The target is a CcdB family protein from Enterobacterales.

Target sequence: MQYVVYRTKGKNPDFPLMVDITSDIIGRINRRLVIPLMPSERLNGSPIPKRLTPVLLLNGAEYVLMTHEAATVPHTALGEEFCNASYCKGVIKSAFNFLTDGID

Starting antibody Fv, with heavy (HC) and light (LC) chains each numbered sequentially: VH: EVQLVQSGAEVKKPGSSVKVSCKASGYTFNDYAISWVRQAPGQGLEWMGEIDPLFDLTYYAQKFQGRVTITADESTSTAYMELSSLRSEDTAVYYCAREDYKGYNALDYWGQGTLVTVSS VL: NFMLTQPHSVSESPGKTVTISCTRSSGNVGAFLYQWYQQRPGSAPTTVIYRTKYRPSGVPDRFSGSIDSSSNSASLTISGLKTEDEADYYCQSTDNDNLDLVFGGGTKLTVL

Modelled complex:
């Protein structure tokens, strides 16, 4: 479901959470376009434009939206719902638009 | 250690422009964005815009879009804010402030402020 | 357009505790980070709280920040008030849709 954050399935995944950004108009399909989320304290920062990788507060904790790591995943890679991040949809949309539209 | 030193006070006529400088020291200039914030006499703080010097990216508050230009010169570690078409309500103290680069949108160090007075 | 609303003024006696509120008019307060700035007359602001609850180096631990979901507000709490705490205090966050900075209207703290 669009803007829902899911736990990543599997043992020791690279990114613990991902937000589904696939439009709800498309409905539930086999592959979902997701953006990974990383706890902010785990970042070993290389410089990235800050509006590309904003910090979101999800369930009271700080997560970096890793917009440049956006990918399609099978719907079976999506675990339990962690939270609904639709209240952050403006920030998420702006970050993804930054990635796809650029500034050129 | 970290310091932001701004240019001196200016008196301007309506319709003119002003350019305020902000020289940074004590850190790697390109690692942090610089915000510009103004404060009219007896009023609160108002964000004008920012520059990310590493990527040469600028963002402006909608209220100032078209009148403000924010630039940076890495070679001198200096940010600039230019406000054009000045009006009497632009009389304010103008601050530069270093923004947290980790995406928390926090201002951690502030310049001393530059008073700009617009009067006929 | 959302607002961050602060009381215009608060006052309290030395040694006591004061809380300054910062109410978000739209969006869930818990979805955003809050900074608090102290400004003495004629001086530039200085940061006393960032990321809602953390103190920069050199800020006394009697300054603390918190969130109250029921009132949709962030708060700055100053315990053990000193006369040097008399200043204007501004909260700051970002807007609901992007990362433009938004300040509260400011609160004048008087220490009587």
């Amino acid at each position: 479901m669009q803007y829902v954050v899911y736990r990543t399935k599997g043992k020791n995944p690279d990114f613990p959470l991902m937000v589904d950004i696939t439009s709800d108009i498309i409905g539930r399909i086999n592959r979902r376009l997701v953006i990974p989320l990383m706890p902010s304290e785990r970042l070993n920062g290389s410089p990235i434009p800050k509006r590309l990788t904003p910090v979101l507060l999800l369930n009271g904790a700080e997560y970096v939206l890793m917009t440049h790591e956006a990918a399609t995943v099978p719907h079976t890679a999506l675990g339990e719902e962690f939270c609904n991040a639709s209240y952050c949809k403006g920030v998420i949309k702006s970050a993804f638009n930054f990635l796809t539209d650029g500034i050129d | 250690e970290v310091q932001l030193v701004q240019s001196g006070a200016e008196v301007k006529k309506p319709g003119s422009s002003v350019k305020v400088s902000c020289k940074a020291s004590g850190y790697t200039f390109n690692d942090y964005a610089i915000s510009w914030v103004r404060q009219a006499p007896g009023q609160g703080l108002e964000w004008m815009g920012e520059i990310d010097p590493l990527f040469d990216l600028t963002y402006y508050a909608q209220k100032f879009q078209g009148r403000v230009t924010i630039t940076a010169d890495e070679s001198t570690s200096t940010a600039y804010m230019e406000l054009s078409s000045l009006r009497s309500e632009d009389t304010a103290v103008y601050y530069c402030a270093r923004e947290d680069y980790k995406g928390y949108n926090a201002l951690d160090y502030w310049g001393q402020g530059t008073l700009v007075t617009v009067s006929s | 357009n959302f607002m961050l609303t602060q009381p215009h003024s608060v006052s309290e006696s030395p040694g006591k505790t004061v809380t300054i509120s910062c109410t978000r008019s739209s969006g869930n307060v818990g979805a955003f980070l809050y900074q608090w700035y102290q400004q003495r007359p004629g001086s530039a602001p200085t940061t006393v709280i960032y990321r809602t609850k953390y103190r920069p180096s050199g800020v006394p631990d009697r300054f603390s920040g918190s969130i109250d979901s029921s009132s949709n507000s962030a708060s700055l709490t100053i315990s053990g008030l000193k006369t040097e705490d008399e200043a204007d205090y501004y909260c700051q966050s970002t807007d609901n849709d992007n990362l433009d900075l938004v300040f509260g209207g400011g609160t004048k703290l008087t220490v009587l």

Every structure and effect on binding described here was predicted computationally, not measured.

## Variant 1: HC Y101N

HC Y101, in CDR-H3, rested against target P47. With asparagine in its place, the modelled interface improved, and this variant became the parent, the design on which further substitutions were made. The asparagine had no steady partner and two packing contacts elsewhere disappeared, but HC N105 gained a hydrogen bond to target K50. The benefit may therefore have been indirect, through an adjustment of the loop.

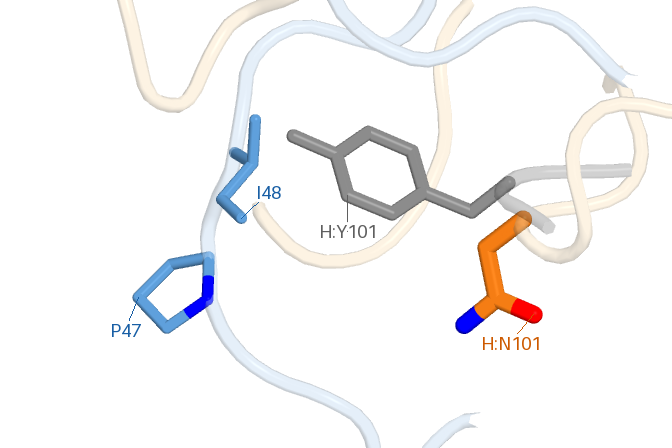
HC Y101N near target P47 and I48, with the old side chain gray, the new one orange and target residues blue. Here and below, any dashes link polar atoms that lie close in one sampled model; the discussion ignores those that don't recur across predictions.

## Variant 2: HC G103F

HC G103 only grazed target V55. Phenylalanine was predicted to be neutral and was not kept. Its ring packed against target L43, T53, V55 and V64, and the HC D100 backbone bonded to target K50. However, that lysine lost its links to HC E50 and HC N105, and HC L57 left target F98, so gains and losses apparently cancelled.

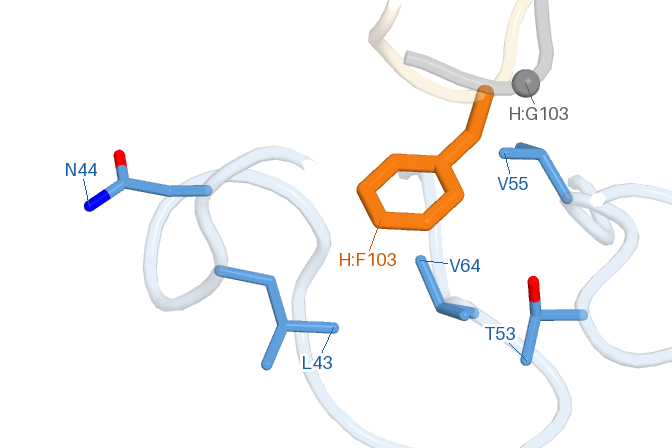
HC G103F among target L43, N44, T53, V55 and V64.

## Variant 3: HC E99Q

HC E99, in CDR-H3, formed a salt bridge with target K50. Predicted affinity increased with glutamine, which was carried forward. The amide held the same lysine through a hydrogen bond. With HC E50 also beside that lysine, a neutral partner may have avoided crowding two negative charges together.

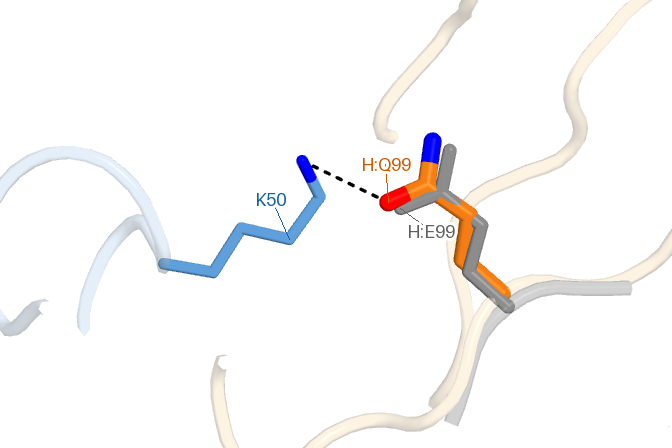
HC E99Q beside target K50.

## Variant 4: LC D97L

LC D97, in CDR-L3, used its backbone to hydrogen-bond to target S94. The calculation disfavored leucine, and the parent stood. The backbone bond survived, so the contacts do not explain the result.

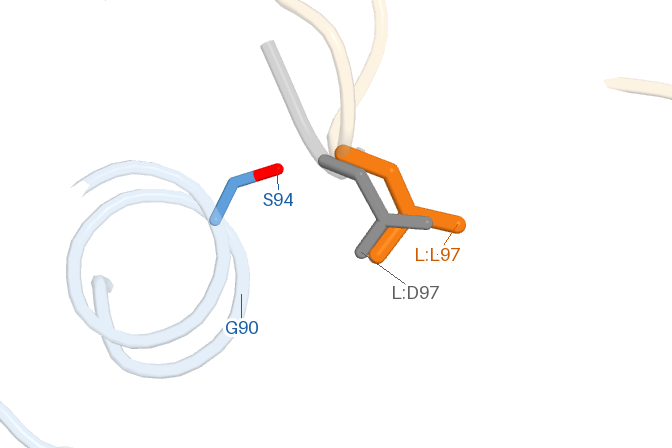
LC D97L near target G90 and S94.

## Variant 5: HC Y59D and HC Q99Y

HC Y59, in CDR-H2, lay against target R51, F98 and I103, while HC Q99 bonded to target K50. Replacing both was predicted to be strongly deleterious, and neither change was kept. No reliable binding pose emerged. Removing an aromatic contact, crowding the lysine or both could have been responsible.

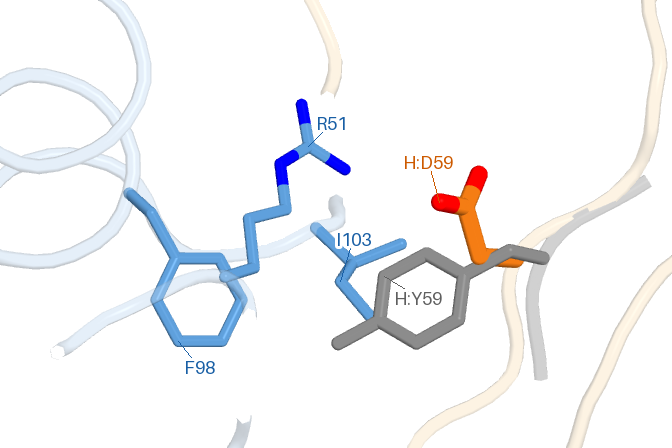
HC Y59D with target R51, F98 and I103.

## Variant 6: HC Y59H

Here the tyrosine touching target R51, F98 and I103 was replaced on its own. The variant was predicted to bind more weakly and was set aside. Histidine still met the arginine but lost both hydrophobic partners, suggesting that this patch suits a larger, less polar ring.

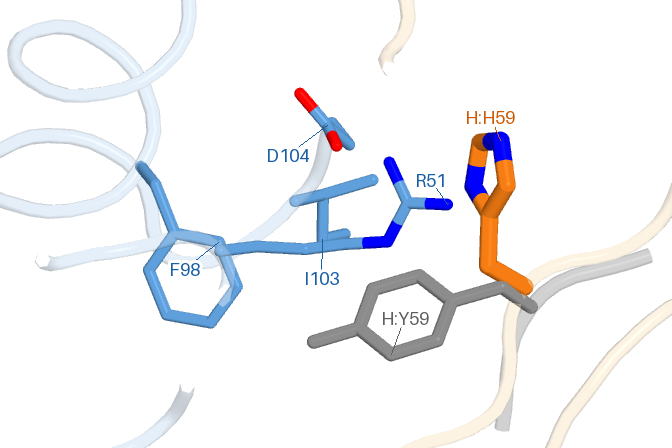
HC Y59H with target R51, F98, I103 and D104.

## Variant 7: HC Y104H

HC Y104, in CDR-H3, covered target V55. The modelled interface deteriorated with histidine, so tyrosine stayed. Histidine hydrogen-bonded to target E62 instead, and LC D97 gained a backbone bond to target V91. These polar contacts apparently did not repay the lost packing on valine.

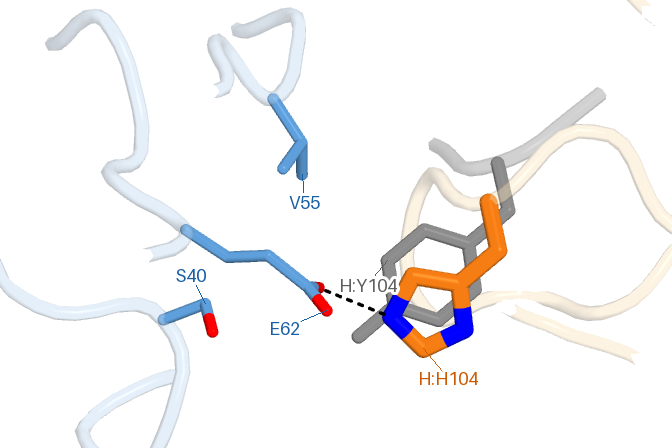
HC Y104H near target S40, V55 and E62.

## Variant 8: HC D52S and HC L57F

In CDR-H2, HC D52 lightly brushed target P49 and K50, while HC L57 nestled against target P49, F98 and I103. Predicted affinity decreased sharply with the pair, leaving the parent unchanged. The antibody could no longer be placed with confidence. Phenylalanine may have been too bulky, or the aspartate may have supported the loop, but the two effects cannot be separated.

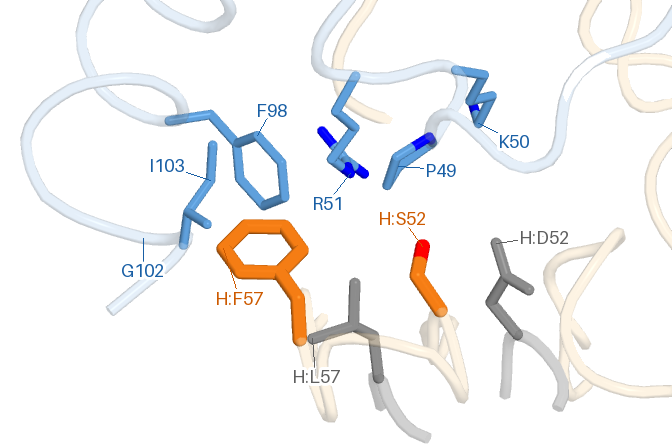
HC D52S and HC L57F with target P49, K50, R51, F98 and I103.

## Variant 9: HC Y104M

Methionine replaced the tyrosine lying on target V55. This substitution was strongly disfavored by the calculation and was dropped. Methionine found no lasting contact with the target. Hydrophobicity alone seems insufficient here, perhaps because a flexible chain cannot reproduce a broad, rigid ring.

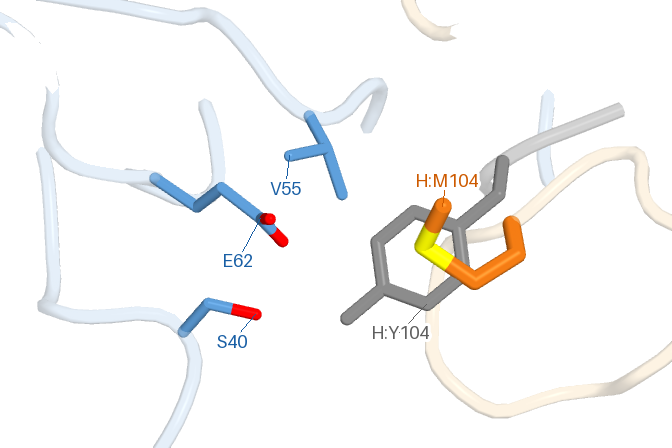
HC Y104M near target S40, V55 and E62.

## Variant 10: HC E50D

HC E50, in CDR-H2, formed salt bridges with both target K50 and R51. Shortening it to aspartate was predicted to be deleterious, and glutamate was retained. Only the bridge to the arginine remained. Since the charge was unchanged, reach probably made the difference.

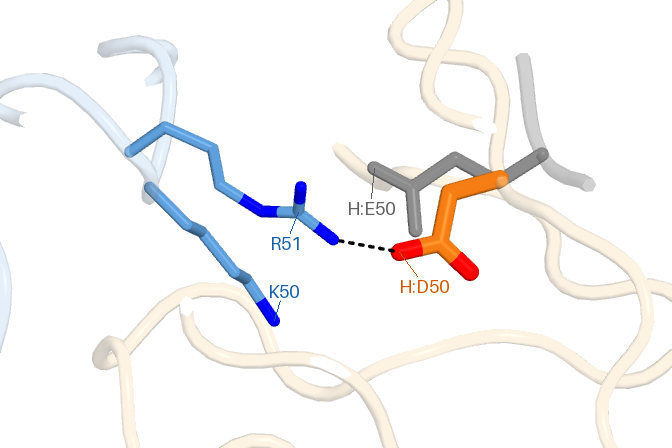
HC E50D beside target K50 and R51.

## Variant 11: HC A33I and HC F55I

HC A33, in CDR-H1, scarcely reached target K50, and HC F55, in CDR-H2, lay along target P47, I48 and P49. With isoleucine at both positions, the variant was predicted to bind more tightly and became the parent.

HC I33 packed against target K50, while HC I55 kept both prolines but released target I48. Elsewhere, HC K102 met target L43 and LC A31 met target C88, although LC N98 lost a backbone bond to target R51. Filling space beside the lysine may have helped, but neither substitution was tested alone.

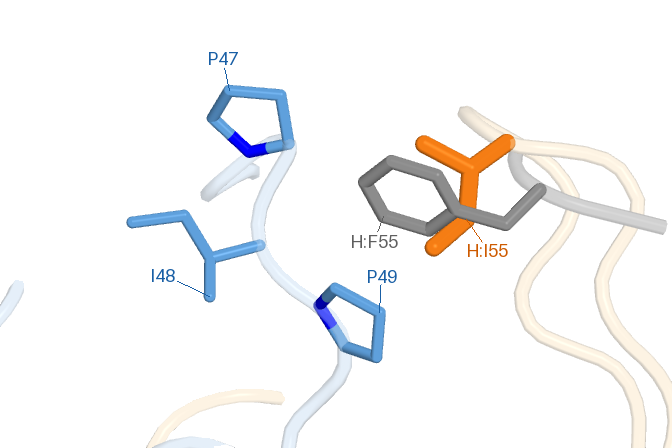
HC F55I alongside target P47, I48 and P49.

## Variant 12: LC A31F

LC A31, in CDR-L1, sat against target Y87 and C88. The modelled interface deteriorated markedly with phenylalanine, which was not kept. The ring retained only target Y87, and the pose shifted, separating the HC from target L43 and weakening its packing around target P47 and P49. A large residue in a tight space probably displaced the whole antibody.

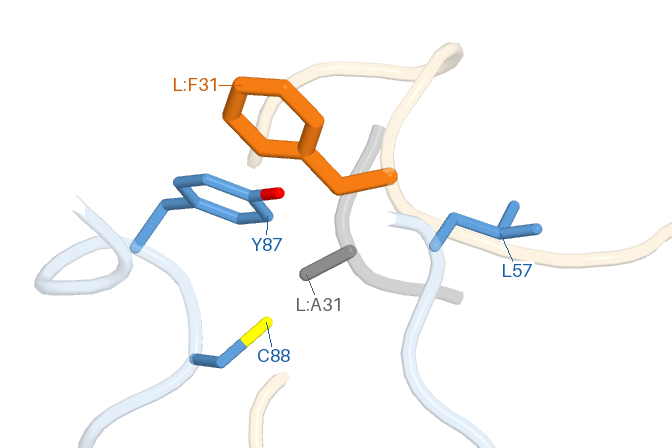
LC A31F near target L57, Y87 and C88.

## Variant 13: HC N30D and HC Y104N

HC N30, in CDR-H1, had no consistent target contact, whereas HC Y104 leaned on target V55. This variant was predicted to bind far more weakly and was discarded. It gave no dependable pose. Loss of the ring would fit the other substitutions at HC Y104, although HC N30D may have contributed.

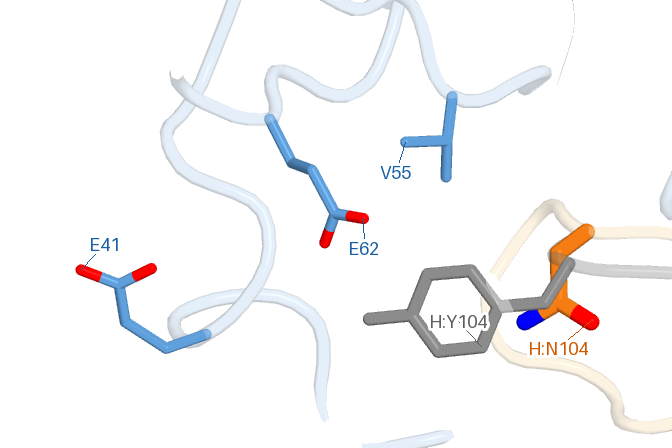
HC Y104N with target E41, V55 and E62.

## Variant 14: HC D31S and HC Y59D

HC D31, in CDR-H1, touched target N44 and G45, sharing a backbone hydrogen bond with the latter. HC Y59 packed against target R51 and I103. Predicted affinity decreased, and the parent remained.

Neither new residue held a steady contact. The antibody moved, gaining some packing elsewhere but losing contacts with target P47 and the bridge from HC E50 to target R51. Losing the tyrosine is a plausible cause, given variant 6, but its share is uncertain.

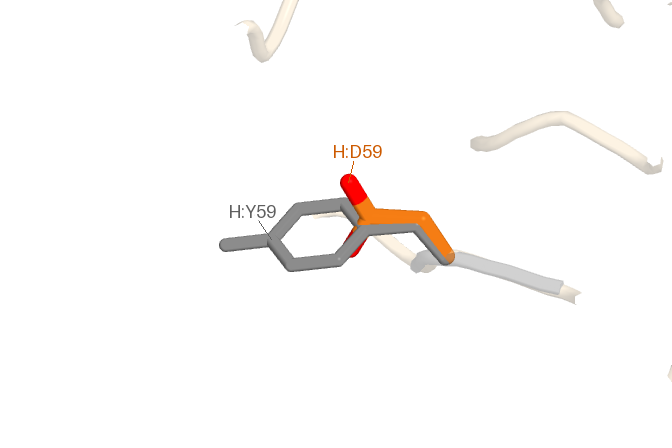
HC Y59D, with the parent superimposed on the variant's pose.

## Variant 15: LC L101W

LC L101, in CDR-L3, made only glancing contact with target K50. The calculation strongly disfavored tryptophan, so leucine stayed. Contact with the lysine remained marginal, while the pose shifted: HC E50 lost target R51, HC I55 lost target P47 and HC L57 lost target P49. There was probably too little room for the large ring.

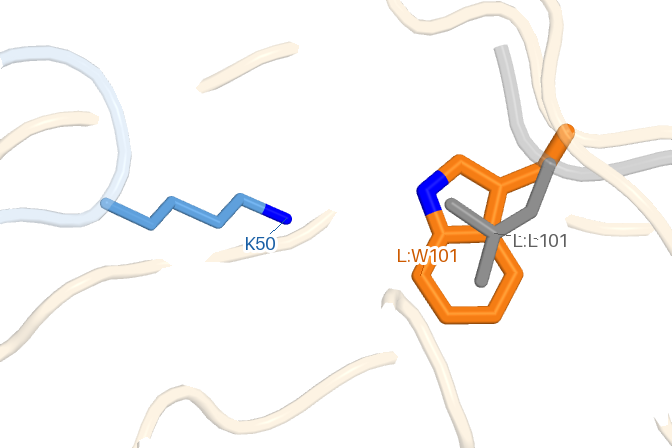
LC L101W near target K50, with the parent superimposed on the variant's pose.

## What the predictions favor

The best design was variant 11, carrying HC A33I, HC F55I, HC E99Q and HC Y101N. Its interface was modelled with confidence, and it was predicted to bind far more tightly than the start.

Final sequence: VH: EVQLVQSGAEVKKPGSSVKVSCKASGYTFNDYIISWVRQAPGQGLEWMGEIDPLIDLTYYAQKFQGRVTITADESTSTAYMELSSLRSEDTAVYYCARQDNKGYNALDYWGQGTLVTVSS VL: NFMLTQPHSVSESPGKTVTISCTRSSGNVGAFLYQWYQQRPGSAPTTVIYRTKYRPSGVPDRFSGSIDSSSNSASLTISGLKTEDEADYYCQSTDNDNLDLVFGGGTKLTVL

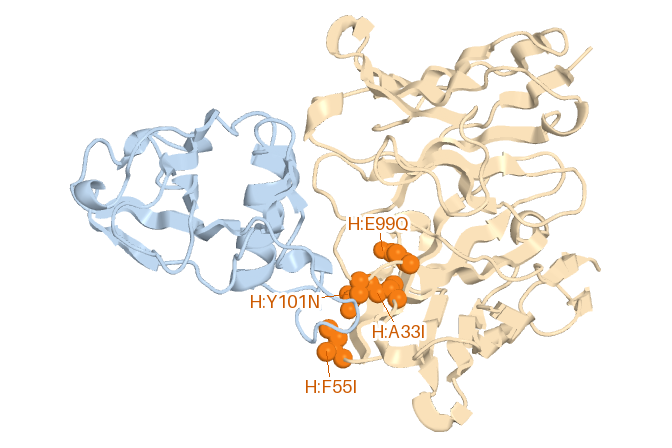
The final complex, with the target pale blue, the binder pale orange and side chains that differ from the start as orange spheres.

The predictions favor a binder organized around target K50 and R51. HC E50 supplies an acid long enough to bridge both, while HC Q99 and HC N105 offer the lysine neutral hydrogen bonds. Isoleucines at HC positions 33 and 55 were favored as a pair, against that lysine and target P47 and P49. At HC position 101, asparagine was preferred to tyrosine, and in the final model it hydrogen-bonded to target N44 and the backbone of target S46.

Around this polar center, the calculation favors well-fitted hydrophobic packing: HC L57 on target P49 and I103, HC Y59 on target R51 and I103, and HC Y104 on target V55. The LC adds a small alanine at position 31 against target Y87 and C88, a salt bridge from LC R51 to target E62, and a backbone bond to target S94 from LC D97, where aspartate was preferred to leucine.

The predictions argue against shortening HC E50, replacing HC Y59 or HC Y104 with smaller or more flexible residues, and putting bulky rings at LC positions 31 and 101.